# A nanobody against a bacterial virulence factor domain-containing protein

The target is a bacterial virulence factor domain-containing protein.

Target sequence: MADLTIVYWRDIPAQVIVGKGRRGAKMPLPERFEQAIDRAAMKVGASDTDAYLAEWRKVAEGTVEGDPMEAAKAAAERIDAEFTPERIKTLIANDGWASAPE

Starting nanobody sequence: DVQLVESGGGLVQAGGSLRLSCAASGFIFSSYVMYWGRQAPGKGREWVSDIISKGDLKYYASSVKGRFTISRDNAKNTLYLQMNNLKPEDTALYYCVKSLRLLGFHYLVWGQGTQVTVSS

Backbone model:
């Protein structure tokens, strides 16, 4: 049994981590998530690198059983399905946030 | 040292065209997603377009879709933006942008930009 952690930039997921240290597994999400983060992050700008880096966060999402790499792959596939192209488009339009400010 | 050098900007009348170029060096250009960003006077920076490493998938902001075409020549380490039917709203400093991936992090590297000014 190992911890499941999702790495986000604001509300856009980027990576799945199962476990910790050398025995853990890290699984990056498909390239479209990197692109979404990069598109949204352009508004923050290169001149505000500290603000950009401060928006990265790790979120504990429970525990998983079995092989860490297989569990990480399964979680990444679930996240890929949950974050449809339409959901990602909305996140980018809201500067990376799930809740639209008015 | 990563270097991104934009060129091809200038003054053009509305409805006109410009072609921007970005000469890239200091990295394996063919391995990276490349982006165009822009910053209009008094505004924040915004995404314009990007192209995946192979060059066969291209993406555009809704404000430029149908008017702008991104392309890349991986043999010449050069990124392009063909801008047609330009509008005064397109007036901005245009940047070539690259992601940099380091040990589970990535962030953006920006060129110095090339100015595009569209007169009415």
């Amino acid at each position: 049994m190992a911890d499941l952690t999702i790495v986000y930039w604001r509300d856009i997921p980027a990576q799945v981590i199962v476990g910790k240290g050398r025995r853990g597994a890290k699984m990056p999400l498909p390239e479209r998530f990197e692109q979404a983060i990069d598109r949204a992050a352009m508004k923050v700008g290169a001149s505000d690198t500290d603000a950009y880096l401060a928006e990265w966060r790790k979120v504990a999402e429970g525990t998983v059983e079995g092989d860490p790499m297989e569990a990480a792959k399964a979680a990444a596939e679930r996240i890929d399905a949950e974050f449809t192209p339409e959901r990602i488009k909305t996140l980018i339009a809201n500067d990376g946030w799930a809740s639209a400010p008015e | 040292d990563v270097q991104l050098v934009e060129s091809g900007g200038g003054l053009v009348q509305a409805g006109g065209s410009l072609r921007l170029s970005c000469a890239a060096s200091g990295f394996i250009f063919s391995s990276y997603v490349m982006y165009w960003g822009r910053q209009a006077p008094g505004k924040g920076r915004e995404w314009v377009s990007d192209i995946i490493s192979k060059g066969d998938l291209k993406y555009y902001a809704s404000s430029v879709k149908g008017r702008f075409t991104i392309s890349r020549d991986n043999a010449k380490n050069t990124l392009y933006l063909q801008m047609n039917n330009l509008k005064p709203e397109d007036t901005a400093l245009y940047y070539c942008v690259k992601s940099l991936r380091l040990l589970g992090f990535h962030y953006l590297v920006w060129g110095q930009g090339t100015q595009v000014t569209v007169s009415s």

Nothing here is measured in a laboratory: every structure and every outcome is a computed prediction.

## The CDR2 edge

Round 1 swaps I to S at binder position 52, where the isoleucine only grazes target E31 and Q35. Modeling suggests that the binder gains affinity, and this variant becomes the running best. Serine touches the pair just as lightly, but binder V33, D50 and L57 gain contacts along the same helix. Removing a hydrophobic group from a polar edge may let its neighbours settle.

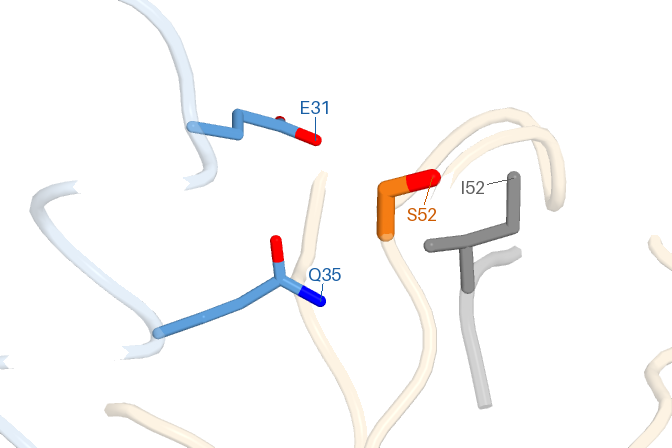
I to S at position 52 beside target E31 and Q35, with the old side chain gray, the new one orange and target residues blue. Dashes in these pictures mark polar contacts in a single prediction; a bond that most other predictions lack is treated as absent in the text.

Round 2 swaps I to V at position 51 and S to M at position 53. Binder I51 brushes target Q35, while S53 hydrogen-bonds to target E31. Once both swaps are in the sequence, predicted affinity is lower, and neither is kept. V51 makes no lasting contact and M53 hardly reaches E31. The lost hydrogen bonding is a plausible cause, though neither swap is tested alone.

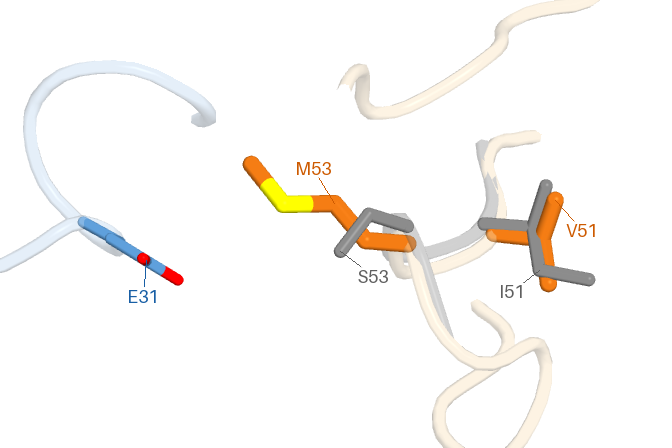
S to M at position 53 and I to V at position 51 near target E31, with the old binder laid onto the new pose.

## CDR3 and the surface beneath it

Round 3 concerns Y to F at position 107, whose tyrosine rests against target T49 and Y52. Predicted binding holds, and the running best stands. Phenylalanine leans on target L53 instead, so the hydroxyl appears dispensable.

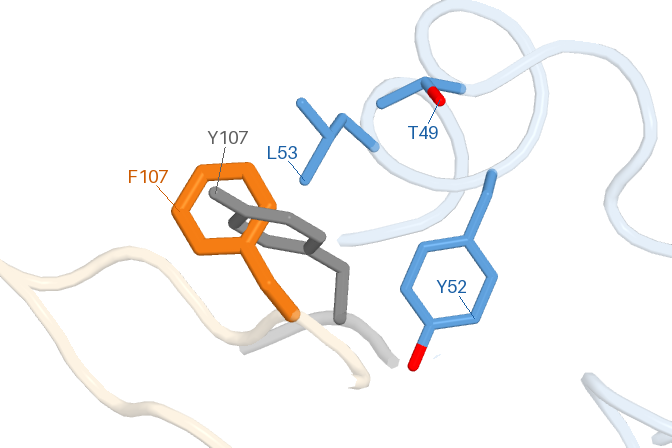
Y to F at position 107, with target T49, Y52 and L53.

Round 4 changes the same tyrosine, Y to A at position 107. No net effect on binding follows in the model, and tyrosine stays. Alanine still touches target Y52, suggesting that the ring adds little despite its contacts.

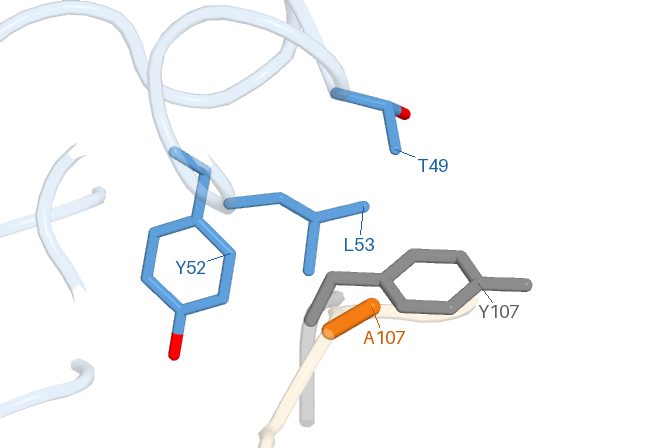
Y to A at position 107, with target T49, Y52 and L53.

Round 5 swaps K to I at position 58 and G to D at position 104, where neither old residue has a stable target contact. Carrying both, the binder is predicted to bind far better than the running best, which it replaces. Binder I58 stays out of contact, but D104 forms salt bridges with target K26 and K58 and a backbone hydrogen bond with target Q15. Pairing a carboxylate with these lysines is a likely explanation, although the swaps' contributions cannot be separated.

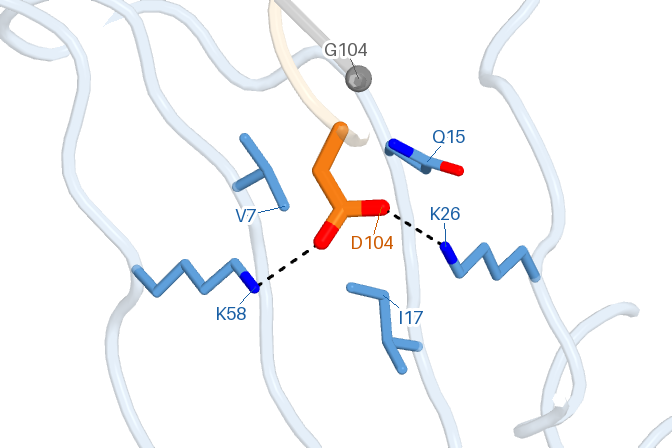
G to D at position 104, with target V7, Q15, I17, K26 and K58.

## Facing target E34 and D38

Round 6 swaps Y to D at position 35, where tyrosine hydrogen-bonds to target D38 and lies against it and M42. Modeling suggests a large loss of affinity, so tyrosine stays. Aspartate still touches both, but brings negative charge close to D38, and the salt bridges from binder D50 to target R39 and binder D104 to target K26 disappear. Repulsion in place of a hydrogen bond probably unsettles the wider interface.

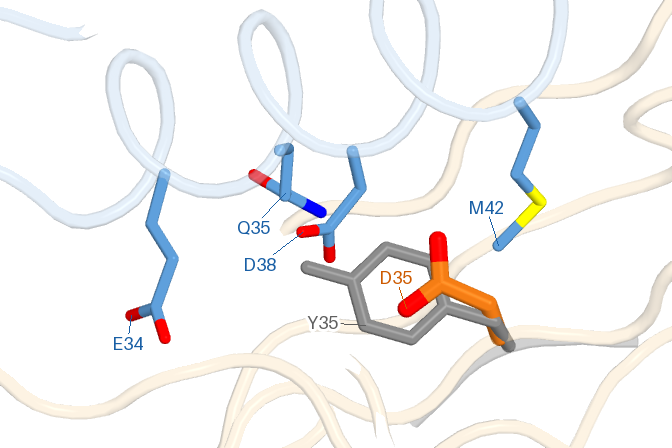
Y to D at position 35, with target E34, Q35, D38 and M42.

Round 7 swaps F to L at position 29, which makes no lasting contact, and S to T at position 99, which hydrogen-bonds to target E34. With these in the sequence, expected affinity is higher, and both join the running best. Binder L29 remains out of contact, while T99 keeps the bond and also presses against E34. Its extra methyl group may improve the fit, though L29 could contribute indirectly.

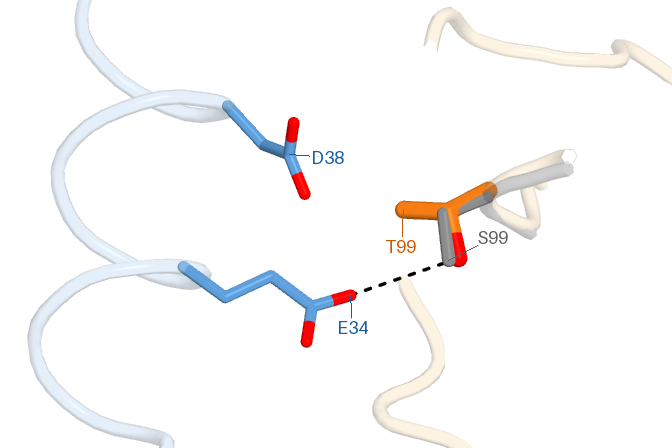
S to T at position 99, with target E34 and D38.

## The flanks of the interface

Round 8 concerns S to L at position 52 and Y to T at position 107. The serine skims target E31 and Q35, and the tyrosine now lies across target T49, Y52 and L53. Predicted binding worsens greatly, and the pair is dropped. Binder L52 meets E31, T107 keeps only L53, and binder V33 and Y35 lose some packing. Since position 107 tolerates alanine, a hydrophobic group returning to position 52 is a suspect, but it is not isolated.

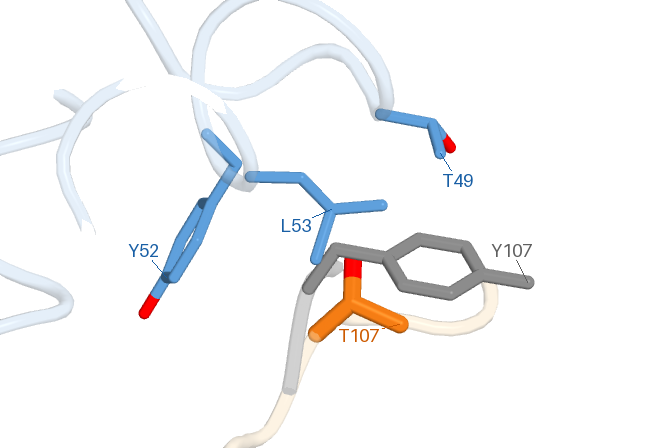
Y to T at position 107, with target T49, Y52 and L53.

Round 9 changes that lightly touching serine alone, S to Q at position 52. The computed result is no net effect, and serine stays. Glutamine contacts target E31 and hydrogen-bonds to target Q35, but binder D50 loses its salt bridge to target R39, perhaps cancelling the gain. Polarity seems to matter more than size here.

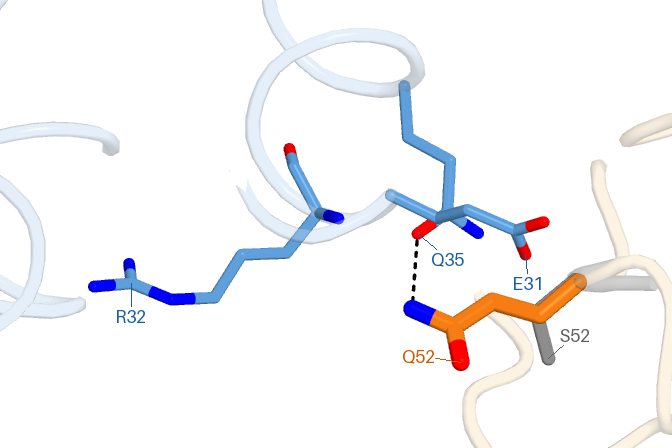
S to Q at position 52, with target E31, R32 and Q35.

Round 10 swaps L to Y at position 102, which rests on target L53. Carrying tyrosine, the binder is predicted to bind like the running best, which keeps its leucine. The ring meets the same residue, apparently gaining nothing from its bulk.

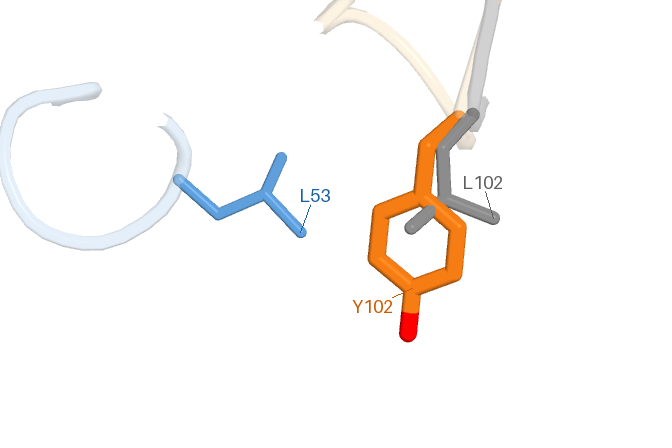
L to Y at position 102, with target L53.

## Around binder positions 106 and 33

Round 11 swaps H to R at position 106. The histidine nestles among target E34, Y52 and W56, hydrogen-bonds to target D38 and Y52, and makes a backbone hydrogen bond with W56. Modeling suggests that affinity falls, so histidine stays. Arginine keeps the E34 and W56 contacts but loses those with D38 and Y52. A long, flexible chain probably cannot reproduce the compact ring's bonding geometry.

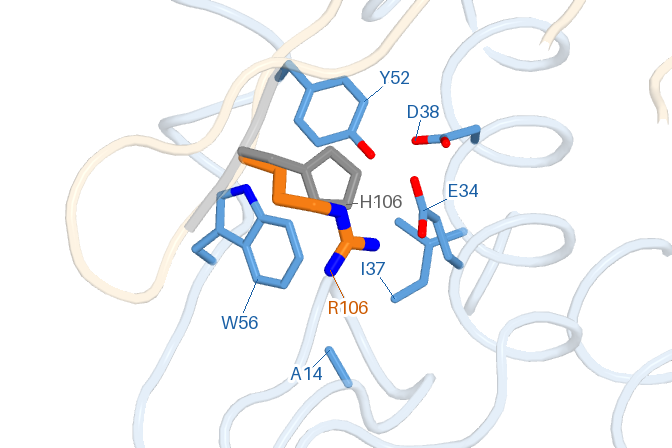
H to R at position 106, with target E34, D38, Y52 and W56.

Round 12 pairs H to R at position 106 with V to S at position 33, where valine sits against target E31, E34 and Q35. Once both are in place, predicted affinity is far lower, and neither is kept. Binder S33 hydrogen-bonds to E31 and E34, and R106 forms a salt bridge with E34. The loss exceeds that with arginine alone, suggesting that these polar bonds poorly replace valine's packing.

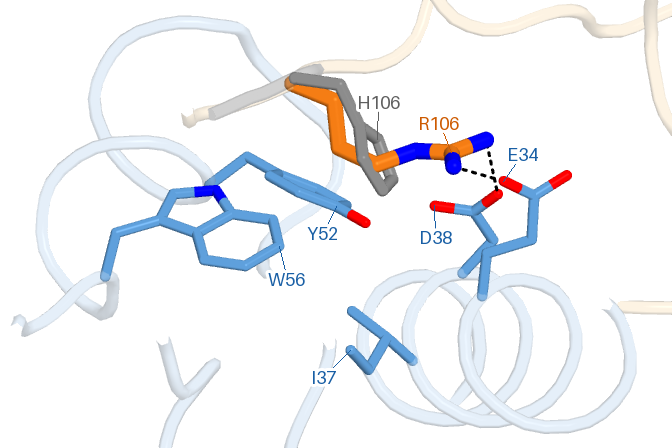
H to R at position 106 in round 12, with target E34, D38, Y52 and W56.

Round 13 concerns the same sites, with V to Q at position 33 and H to R at position 106. Modelled binding worsens sharply, leaving the running best unchanged. Binder Q33 trades packing against target E34 for a hydrogen bond, while R106 forms salt bridges with target E34 and D38. Even complementary charges seem unable to repay the lost fit, perhaps because burying them means shedding water.

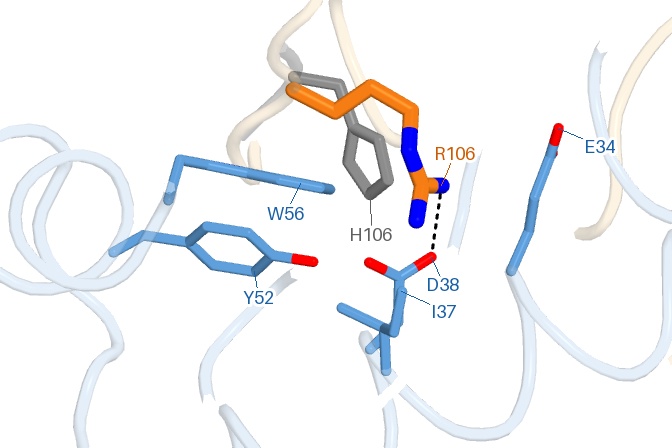
H to R at position 106 in round 13, with target E34, D38, Y52 and W56.

Round 14 changes V to N at position 33, against target E31, E34 and Q35, and Y to H at position 107, against target T49, Y52 and L53. What follows is a predicted impairment, and both are dropped. Binder H107 keeps tyrosine's partners and adds a hydrogen bond to T49, while N33 bonds to E34 instead of packing against it. Binder D56 also comes near the like-charged target E31. Asparagine is the likelier cause, though it is not tested alone.

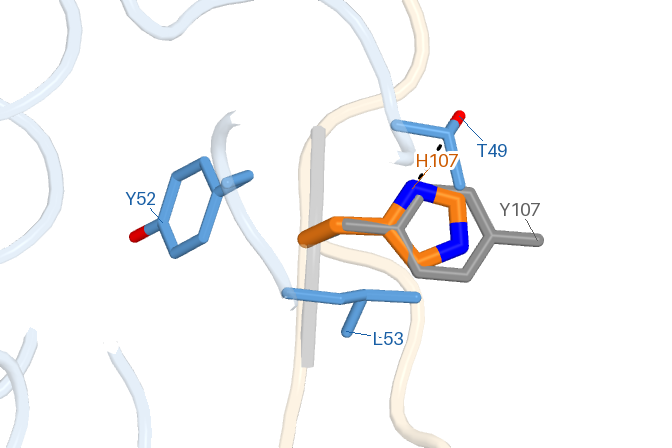
Y to H at position 107, with target T49, Y52 and L53.

Round 15 swaps V to A at position 33 and H to R at position 106, both of which touch target E34. Carrying these, the binder is expected to bind worse than the running best, which stands. Alanine still contacts target E31 and Q35, and arginine misses target D38 and Y52. The loss resembles that with arginine alone, so alanine may be better tolerated than serine or glutamine.

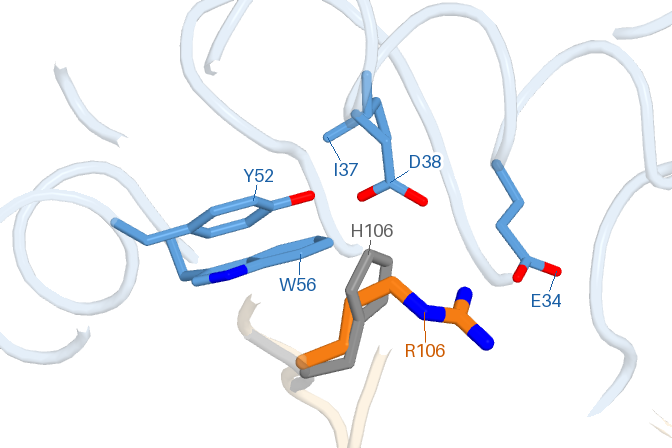
H to R at position 106 in round 15, with target E34, D38, Y52 and W56.

Round 16 swaps H to W at position 106, the hydrogen-bonding partner of target D38 and Y52, and L to K at position 108, which lies against those residues and target M42. Modeling suggests a steep drop in affinity, and neither is kept. Tryptophan loses the bonds to D38 and Y52, while lysine gains a salt bridge with D38 but leaves M42. Lost hydrogen bonds and lost hydrophobic cover may both contribute.

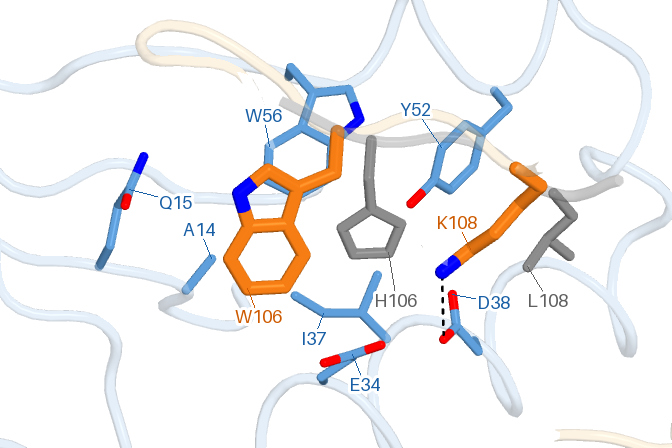
H to W at position 106 and L to K at position 108, with target A14, E34, D38, Y52 and W56.

Round 17 swaps T to S at position 99 and H to R at position 106, both in contact with target E34. With the pair in the sequence, computed affinity is lower, and the running best stands. Serine keeps its hydrogen bond but not threonine's packing, and arginine forms salt bridges with target E34 and D38 while leaving target Y52. Arginine alone gives a similar loss, so serine's share is unclear.

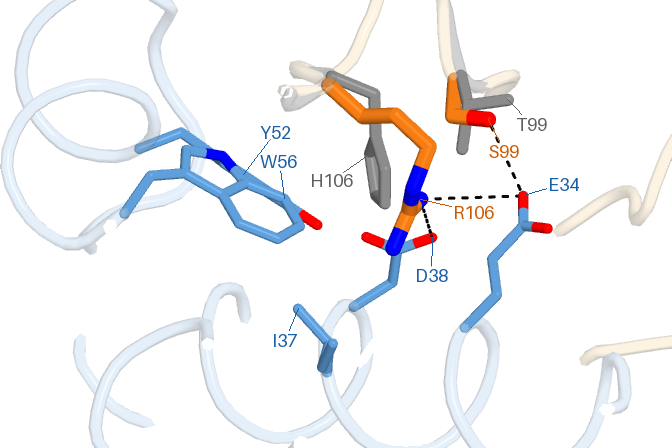
H to R at position 106 and T to S at position 99, with target E34, D38, Y52 and W56.

## Beside target R32

Round 18 concerns L to D at position 57, where leucine touches target R32 and makes a backbone hydrogen bond with target Q35. Predicted binding holds, and leucine stays. Aspartate keeps the backbone bond but neither packs against R32 nor pairs with its charge, so this side chain seems to matter little.

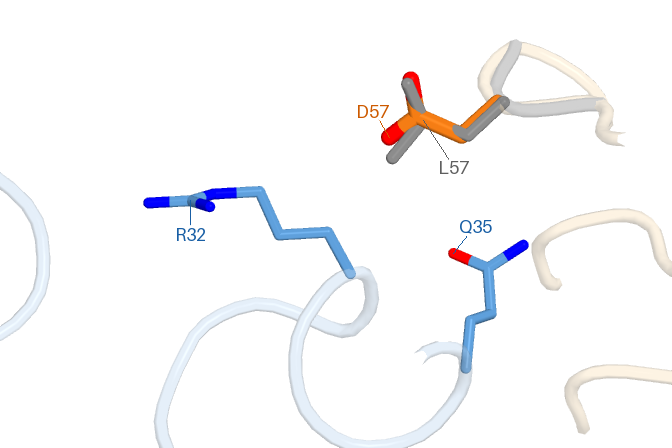
L to D at position 57, with target R32 and Q35.

## The whole interface

The best design overall comes from round 7 and is predicted to bind far better than the start. Its new residues are L29, S52, I58, T99 and D104.

Final sequence: DVQLVESGGGLVQAGGSLRLSCAASGFILSSYVMYWGRQAPGKGREWVSDISSKGDLIYYASSVKGRFTISRDNAKNTLYLQMNNLKPEDTALYYCVKTLRLLDFHYLVWGQGTQVTVSS

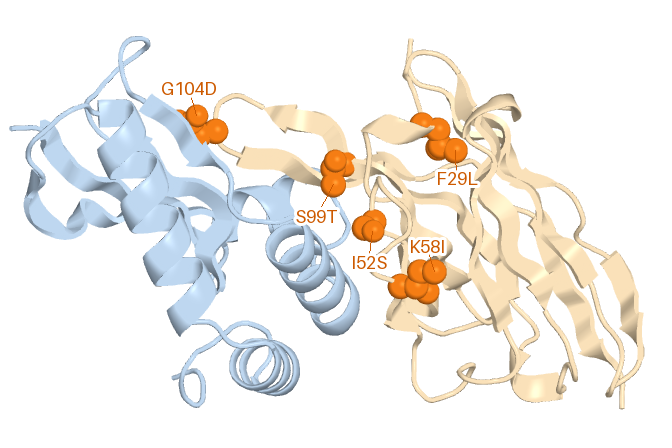
The final complex, with the target pale blue, the binder pale orange and side chains that differ from the start as orange spheres.

The predictions favor a binder that grips the target helix running through E31 to M42. Binder Y35 and H106 hydrogen-bond to target D38, with the histidine also fitting against target Y52 and W56. Binder W47, V97, L108 and W110 cover target M42 with hydrophobic groups, and binder D50 pairs with target R39, although none of these is varied alone.

The predictions also favor a compact nonpolar residue at binder position 33 and a polar one at 52. An aspartate at 104, facing target K26 and K58, and a threonine at 99 are supported by paired swaps. Positions 57, 102 and 107 tolerate the single swaps tried.

The models disfavor negative charge at position 35 and arginine at 106. Less certainly, they disfavor polar residues at 33, bulky hydrophobic ones at 52 or 53, and tryptophan at 106 combined with lysine at 108. On this target, new salt bridges appear to help where they extend the interface, but not where they displace a close-fitting side chain.